# Substitutions in a minibinder against a carboxymuconolactone decarboxylase-like protein

The target was a carboxymuconolactone decarboxylase-like domain-containing protein from Mycobacteriales.

Target sequence: MTNENGQRAAAGLATMRGMLGPEVVERLTKRNEIAPNWHRWTTEVLFGDAWQGADLDLRTRSMITVAALIPLSFPRELGLHMRGALHNGVTIEELAAIIQHVGFYAGWPAAGQSLNILTEIASETVDDHVS

Starting binder: SEEEAEEILRRAMENILKNYKDDPEKALELIVEAFKDYILKNPEFKDLSKEELEEEMRKFLKKYVPDFEKYPEEIKEKYKKMKDKAIEELLKRQ

Predicted complex (target, then binder):
């Protein structure tokens, strides 16, 4: 009998490694000793199930996640998900549009901070494509 | 359900291949890592021999990377090294 939780965990971890990077996975693994349910829920439910739903594709989910993080003042998490959004096919221009739109409803200072983060990420992307 | 979980894993592997279509070495690296997690998180695969792990990897690759044989030989060689390292690591943890 196939272990469906193992399949969700593998899908979730693969999504996290590709989208957010290996450091996020390493940090999650260290938490497992203290909070094993956190690890299981993050890999099997959040990334291994909710993020895999067919009703919204990864690109759309990334845009929603970035939008929700802008007013919350978690700049590291926001930066990780901006990079994840680029990984999932969202463009720098789309991210800038999302930030400005959210700024009108959730606060211009948070949007400004978010644009600073995006600007740093964009400079890295240009450098990677310039030989 | 079991069917949903299989579809979830398949979709996750497809997204890796799509997102890294211009970097197949990275795509294969992520897929090999997914194989390791798949083995480690499934009690059914506890205490597999090297030969059994090799067979499971072959099945995993065939299922989730159907166009593997179309890759350049240099990419296939890099995959073989990644696979061998992954199997060594799995054997040490069992």
């Amino acid at each position: 009998m196939t272990n469906e939780n193992g399949q969700r965990a593998a899908a979730g971890l693969a999504t996290m490694r590709g989208m957010l990077g290996p450091e996020v996975v390493e940090r999650l693994t260290k938490r497992n000793e203290i909070a094993p349910n956190w690890h299981r829920w993050t890999t099997e439910v959040l990334f291994g199930d909710a993020w895999q739903g067919a009703d919204l594709d990864l690109r759309t989910r990334s845009m929603i996640t970035v939008a929700a993080l802008i007013p919350l003042s978690f700049p590291r998490e926001l930066g990780l998900h901006m990079r994840g959004a680029l990984h999932n096919g969202v463009t720098i221009e789309e991210l800038a549009a999302i930030i400005q739109h959210v700024g009108f409803y959730a606060g211009w200072p948070a949007a400004g901070q978010s644009l600073n983060i995006l600007t740093e990420i964009a400079s890295e992307t240009v450098d990677d494509h310039v030989s | 359900s079991e069917e949903e979980a299989e579809e979830i894993l398949r979709r996750a592997m497809e997204n890796i291949l799509k997102n890294y279509k211009d970097d197949p070495e990275k795509a294969l690296e992520l897929i090999v890592e997914a194989f390791k997690d798949y083995i480690l998180k499934n009690p059914e695969f506890k205490d597999l021999s090297k030969e059994e792990l090799e067979e499971e990897m072959r099945k995993f690759l065939k299922k989730y990377v159907p166009d593997f044989e179309k890759y350049p030989e240099e990419i296939k060689e890099k995959y073989k090294k990644m696979k061998d390292k992954a199997i060594e690591e799995l054997l040490k943890r069992q």

All structures and binding effects described here were predicted by computer rather than measured.

## I8E+M13D+N15D+E33N

In the binder's first helix, I8 packed against target R8, D49 and Q52, M13 grazed A14, and N15 lay against L58. On the second helix, E33 formed a salt bridge with target R17. With these substitutions, the complex was predicted to form far less readily. No reliable pose emerged. Adding carboxylates at packing positions, one beside target D49, while removing a salt bridge offered several possible causes.

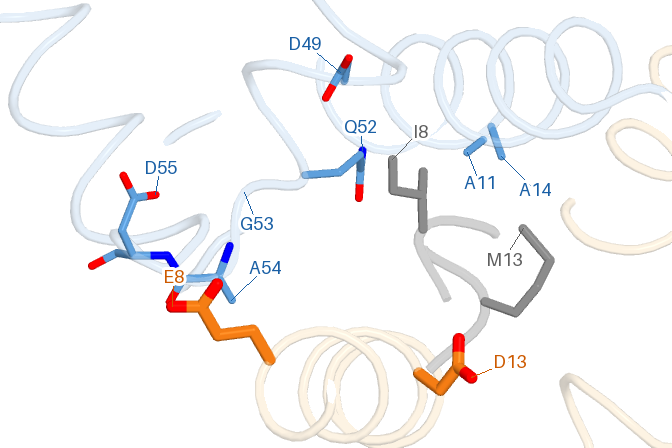
I8E and M13D, overlaid on the earlier pose near target A14, D49 and Q52, with old side chains gray, new ones orange and target residues blue. Throughout, dashed lines are the polar contacts of just the one model drawn; the text goes by what most predictions agree on, which may be fewer bonds.

## Y20T+A34W

Binder Y20 hydrogen-bonded to target H87 and the G18 backbone, while A34, on the second helix, brushed A10 and A14. According to the prediction, the pair made the binder worse at holding the target. The variant could not be placed with confidence. Threonine may have fallen short of H87, or tryptophan may have crowded the target's alanines.

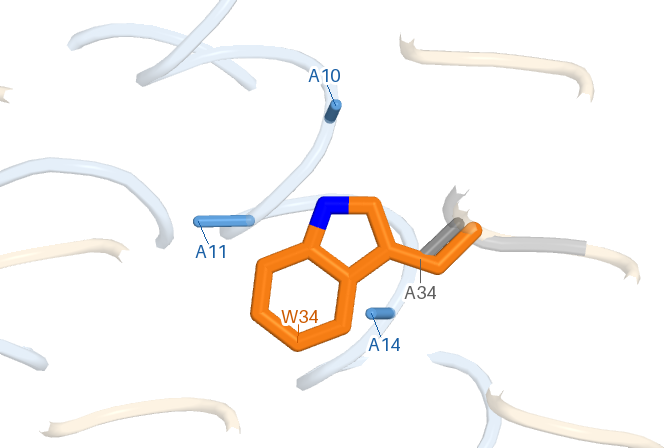
A34W beside target A10, A11 and A14.

## E4N+A5R+E6D+K41N

Binder E4 paired with target R8, A5 packed on E4, Q7 and R8, and E6 grazed Q7. Late in the second helix, K41 rested on target G6 and A9. The modelled interaction was strongly disfavoured in this variant, and no dependable pose remained. Losing a salt bridge while placing arginine near target R8 could have been costly, though no substitution was isolated.

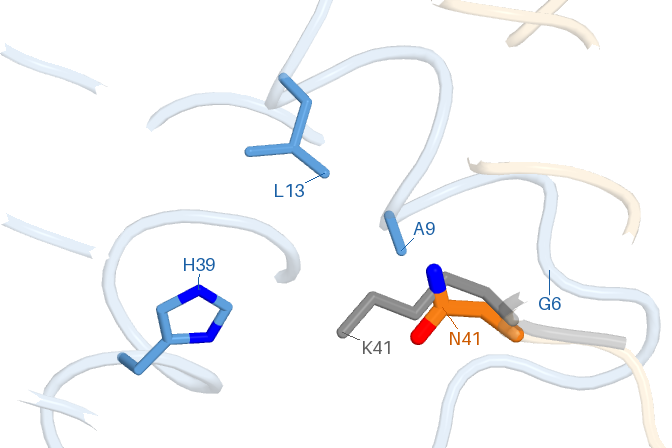
K41N near target G6, A9, L13 and H39.

## Y20S+L30N

Binder Y20 touched target G18 and H87, and L30, on the second helix, packed on R17 and G18. Predicted affinity was neither raised nor lowered appreciably, and the starting binder remained the working design. Neither new residue kept a steady contact, and binder N19 lost its hydrogen bond to target N88. This edge of the interface seemed forgiving, which cast suspicion on A34W in the earlier pair.

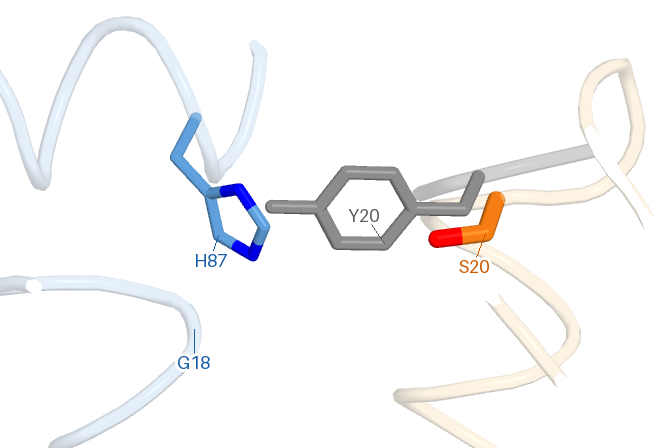
Y20S near target G18 and H87.

## N15S+A34K

Binder N15 lay against target L58, and A34 just reached A10 and A14. With both replaced, the complex was expected to form much less readily. The model gave no trustworthy pose. A long, charged lysine probably suited the small nonpolar patch poorly, although shortening N15 may also have mattered.

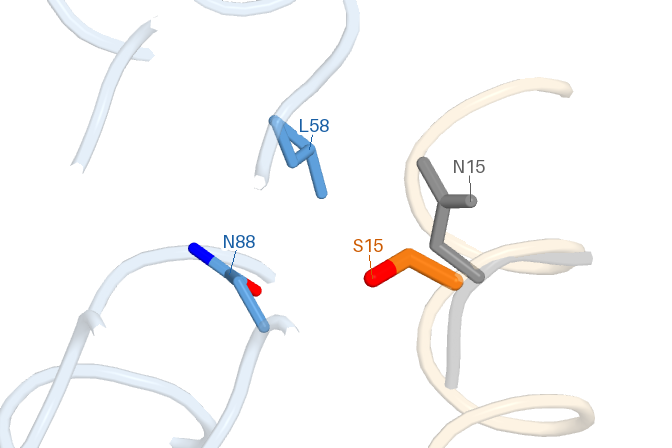
N15S, overlaid on the earlier pose, near target L58 and N88.

## L30M+L90I

Binder L30 packed on target R17 and G18, whereas L90, in the fourth helix, had no lasting target contact. The prediction made this variant better at holding the target, and it became the working design. M30 packed on R17, I90 stayed off the interface, and binder P43 reached target M1. However, the N19 and Y20 hydrogen bonds to target N88 and H87, respectively, disappeared, as did K41's contact with G6. Flexible methionine may have fitted well along the arginine, but the contacts did not clearly explain the gain.

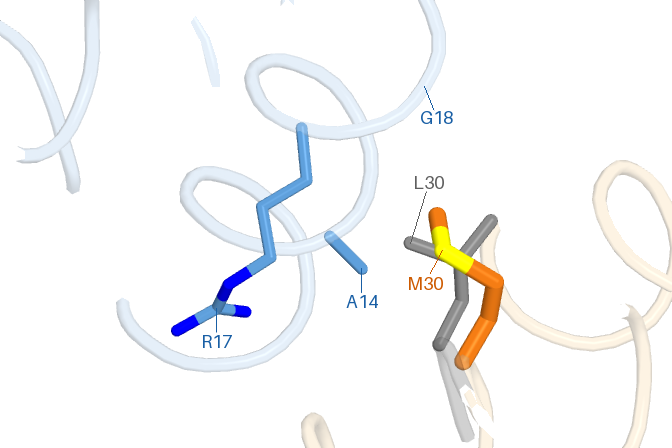
L30M beside target A14, R17 and G18.

## A34Y+P43H

Binder A34 skimmed target A10 and A14, and P43, in the loop after the second helix, packed on M1. Interaction was computed to be heavily disfavoured, with no convincing pose. Another large residue at 34 suggested crowding, though removing proline could also have loosened the loop.

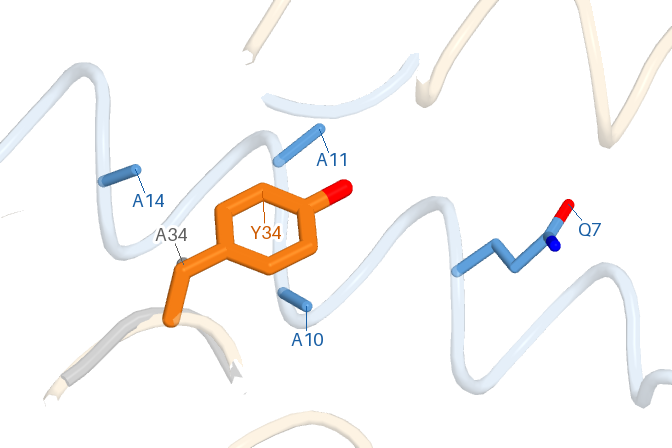
A34Y near target Q7, A10, A11 and A14.

## I8T+R11H

Binder I8 sat against target R8, D49 and Q52, and R11, a turn further along, hydrogen-bonded to the Q52 backbone. Relative to the working design, predicted affinity fell. H11 bonded to Q52 and packed on Q52 and L58, but T8 retained only Q52. The histidine's contacts apparently could not offset the loss of isoleucine's broader packing, arginine's backbone bond, or both.

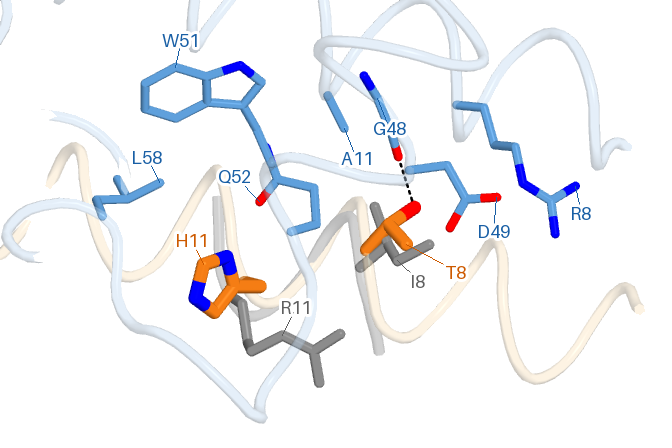
I8T and R11H near target R8, D49, Q52 and L58.

## E6D+I16V

In the first helix, binder E6 now hydrogen-bonded to target Q7, and I16 lightly touched A14. With both shortened, the complex was predicted to form more readily, and the pair was carried forward. D6 and V16 kept those contacts. Binder N19 regained its bond to target N88, while A5 left R8 and P43 left M1. The smaller side chains may have let the helix settle differently, but neither could be credited alone.

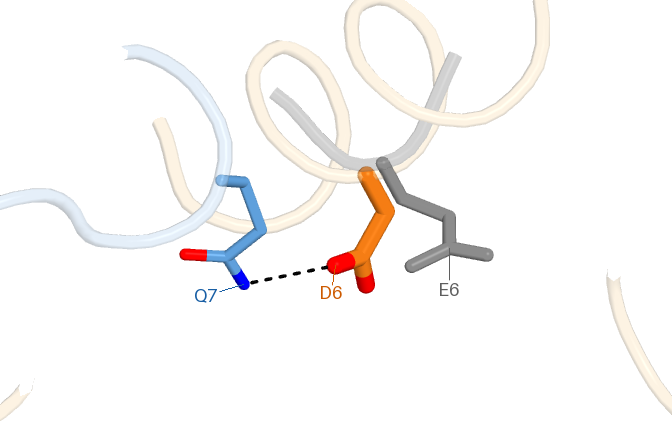
E6D beside target Q7.

## A34V+K41N

Binder A34 now grazed target A10 and R17, and K41 packed on A9. According to the model, these substitutions left the binder far worse at holding the target. N41 still packed on A9, while V34 pressed against A14. Even valine may have been too bulky here, and its branched side chain also suits a helix less well than alanine's.

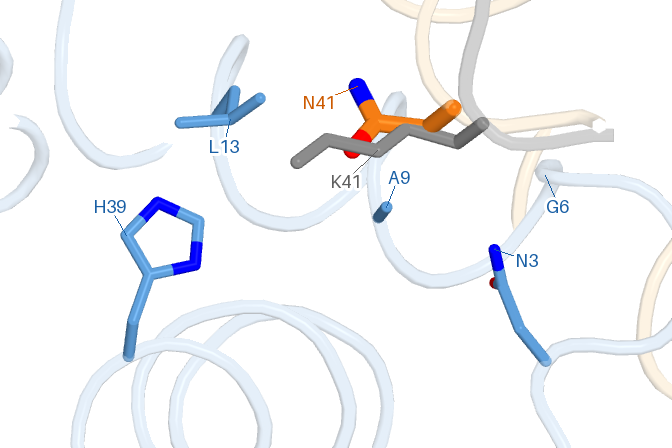
K41N near target G6, A9 and L13.

## R11T+Y20E

Binder R11 bonded to the target's Q52 backbone and packed on A54, while Y20 packed on H87. In this variant, the predicted interaction was disfavoured. T11 and E20 only brushed Q52 and H87, respectively, although binder E44 gained packing and a backbone hydrogen bond at target M1. Since Y20 had seemed dispensable earlier, losing arginine's reach was the likelier cause.

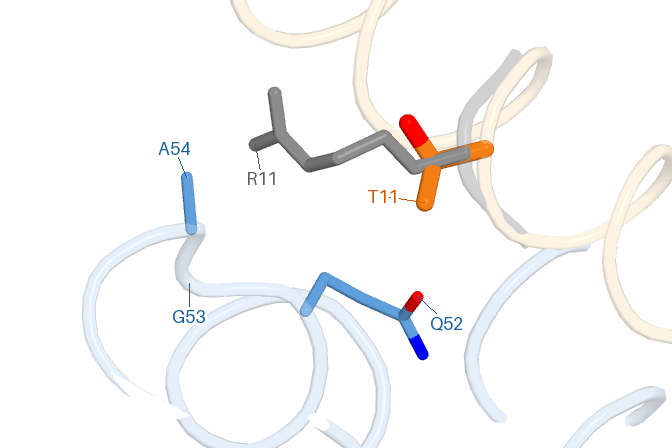
R11T near target Q52, G53 and A54.

## R11K+M30L+D37V+K41N

Binder R11 engaged target Q52 and A54, M30 lay on R17, and K41 on A9. Between the latter two, D37 packed on target A10 and L13 and formed a salt bridge with R17. Computed affinity dropped sharply.

L30 and N41 preserved their packing, but K11 merely grazed A54. V37 packed on target A9, A10 and L13 without the salt bridge, and binder N19 lost its bond to N88. A new bridge from binder E29 to target R17, with extra packing by A5 and A34, did not compensate. The precise polar contacts of R11 and D37 probably mattered more.

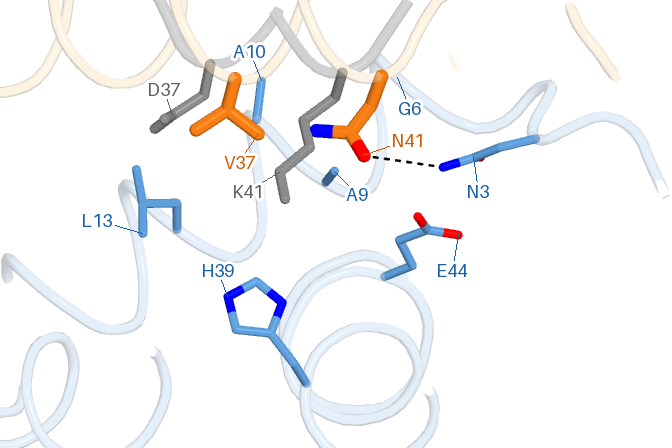
D37V and K41N near target A9, A10 and L13.

## E2K+R11A

Near the binder's N-terminus, E2 just touched target Q7, while R11 held the Q52 backbone and packed on A54. The substituted binder was expected to form the complex less readily. K2 skimmed target E4 and Q7, and A11 scarcely reached Q52. Position 2 was marginal either way, so the missing arginine again seemed responsible.

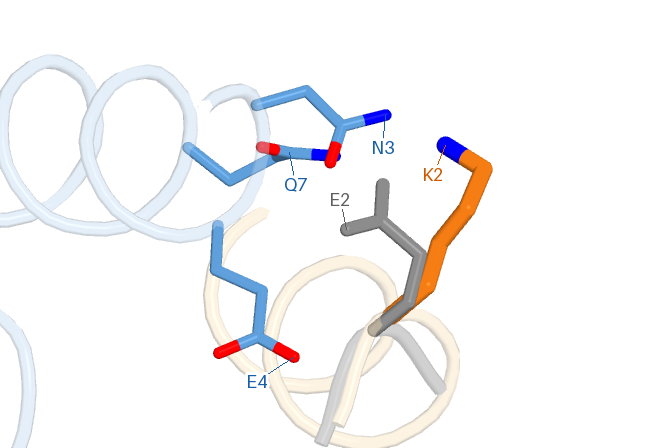
E2K near target N3, E4 and Q7.

## E33R+K41P

Binder E33 made only light contact with target R17 in the working design, and K41 rested on A9. The prediction made this variant much worse at holding the target. R33 put a positive charge close to R17, and P41 had no stable contact. Charge repulsion and proline's disruption of the helix were both plausible causes.

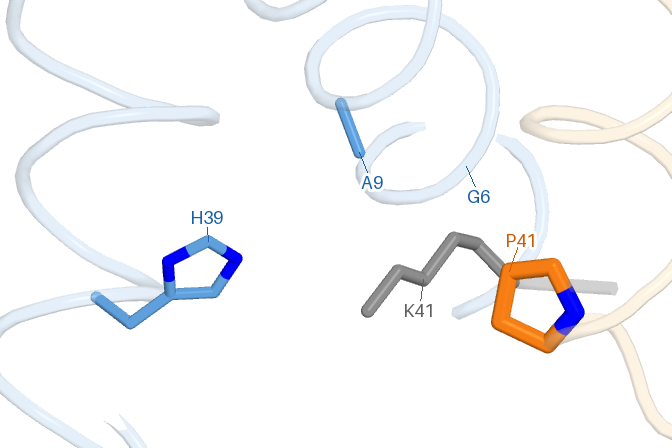
K41P near target G6, A9 and H39.

## I8A+A34V

Binder I8 packed on target R8, D49 and Q52, and A34 brushed A10 and R17. The modelled interaction was strongly disfavoured, and the binder found no well-defined pose. The pair likely removed useful bulk from one helix and added it to the other where there was little room.

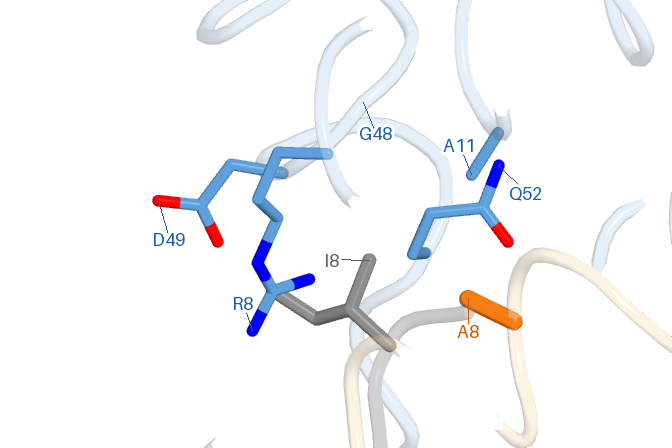
I8A near target R8, D49 and Q52.

## A5G+A34L

Binder A5 packed on target Q7, and A34 lay just within reach of A10 and R17. Predicted affinity was greatly lowered. G5 only grazed target E4 and Q7, while L34 packed on A10 and A14. Binder L9 lost target A10, and binder E4 came near the like-charged target E4. Leucine may have wedged the helices away from the target, with glycine weakening the first helix.

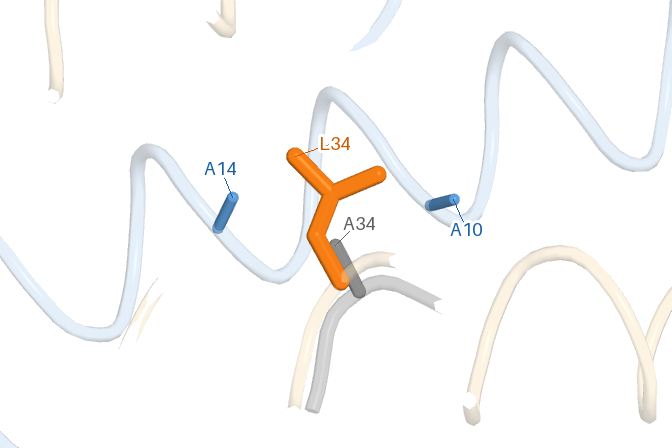
A34L against target A10 and A14.

## A5Y+K41N+K59E+Q94R

Binder A5 packed on target Q7 and K41 on A9, while K59, in the third helix, and the terminal Q94 had no steady contacts. With all four replaced, the complex was predicted to form more readily, and this became the working design.

Y5 packed on target Q7 and R8, N41 kept A9, and E59 and R94 remained off the interface. Binder N42 gained packing and a backbone hydrogen bond at target N5, although binder E4 lost its bridge to R8. Tyrosine's broad ring plausibly helped, but was never tested alone. The result also suggested that K41N's earlier companions had caused those losses.

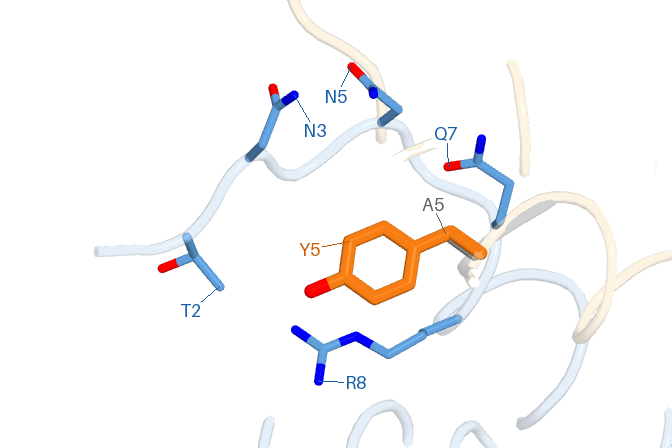
A5Y near target N5, Q7 and R8.

## I31V+E33D

On the second helix, binder I31 made no regular target contact, and E33 again formed a salt bridge with target R17. According to the prediction, the pair weakened the binder's hold. V31 stayed clear of the target, and D33 hardly reached R17. Aspartate was probably too short for the bridge, though valine could have loosened the binder's own packing.

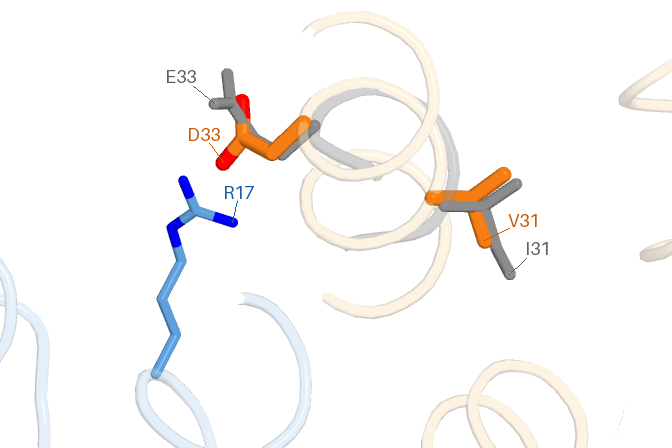
E33D and I31V with target R17.

## L9W+N15L+N41S+N42Q

Binder L9 packed on target Q7, A10 and A11, N15 on L58, and N41 on A9, while N42 bonded to the N5 backbone. Interaction was predicted to be severely disfavoured.

The pose shifted: W9 lay on target A10, A11 and A14, L15 on G18, S41 on G6, and Q42 on Q7. Binder E4 regained target R8 and R11 engaged Q52 and L58, but D6 lost Q7, and I8 lost R8 and D49. Tryptophan's bulk may have pushed the binder out of register.

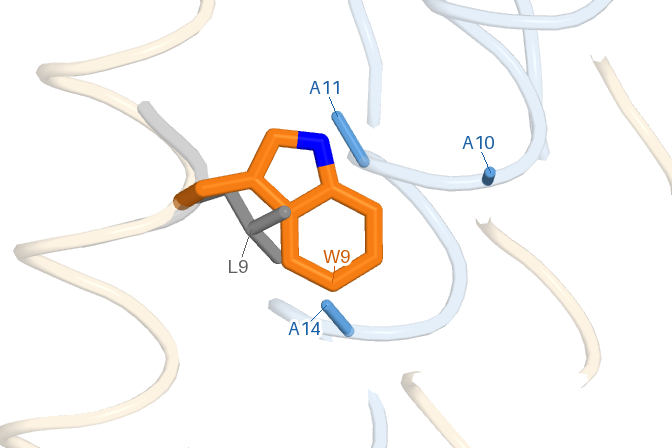
L9W near target A10, A11 and A14, with the old binder overlaid on the new pose.

## The final design

The best design combined L30M+L90I, E6D+I16V and A5Y+K41N+K59E+Q94R. It was predicted to bind far better than the starting binder, with a confidently modelled interface.

Final binder: SEEEYDEILRRAMENVLKNYKDDPEKALEMIVEAFKDYILNNPEFKDLSKEELEEEMREFLKKYVPDFEKYPEEIKEKYKKMKDKAIEEILKRR

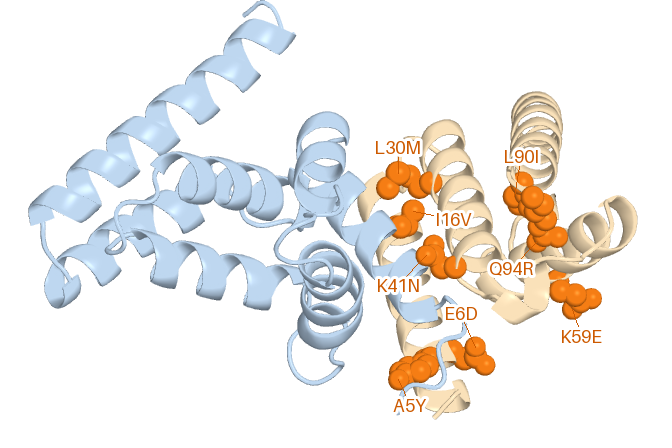
The final complex, with the target pale blue, the binder pale orange and the substituted side chains as orange spheres.

## What the predictions favour

The predictions favoured two binder helices fitted closely against the target's helix from Q7 to G18, although these preferences were all inferred from combined substitutions. The first binder helix did best with isoleucine at 8 against target R8, D49 and Q52, leucine at 9 over A10 and A11, and arginine at 11 reaching the Q52 backbone. Tyrosine at 5 and aspartate at 6 suited target Q7, while asparagines at 15 and 19 met L58 and the H87/N88 pair, respectively.

On the second helix, the favoured arrangement surrounded target R17 with glutamate at 33, aspartate at 37 and methionine at 30. Asparagines at 41 and 42 met target A9 and N5. Binder positions 20 and 30 appeared comparatively tolerant.

Above all, the predictions favoured keeping binder A34 small, since every variant that enlarged it fared worse. They also argued against shrinking binder I8, replacing R11 even with lysine, removing or shortening the acids facing target R17, and introducing proline at 41 or tryptophan at 9.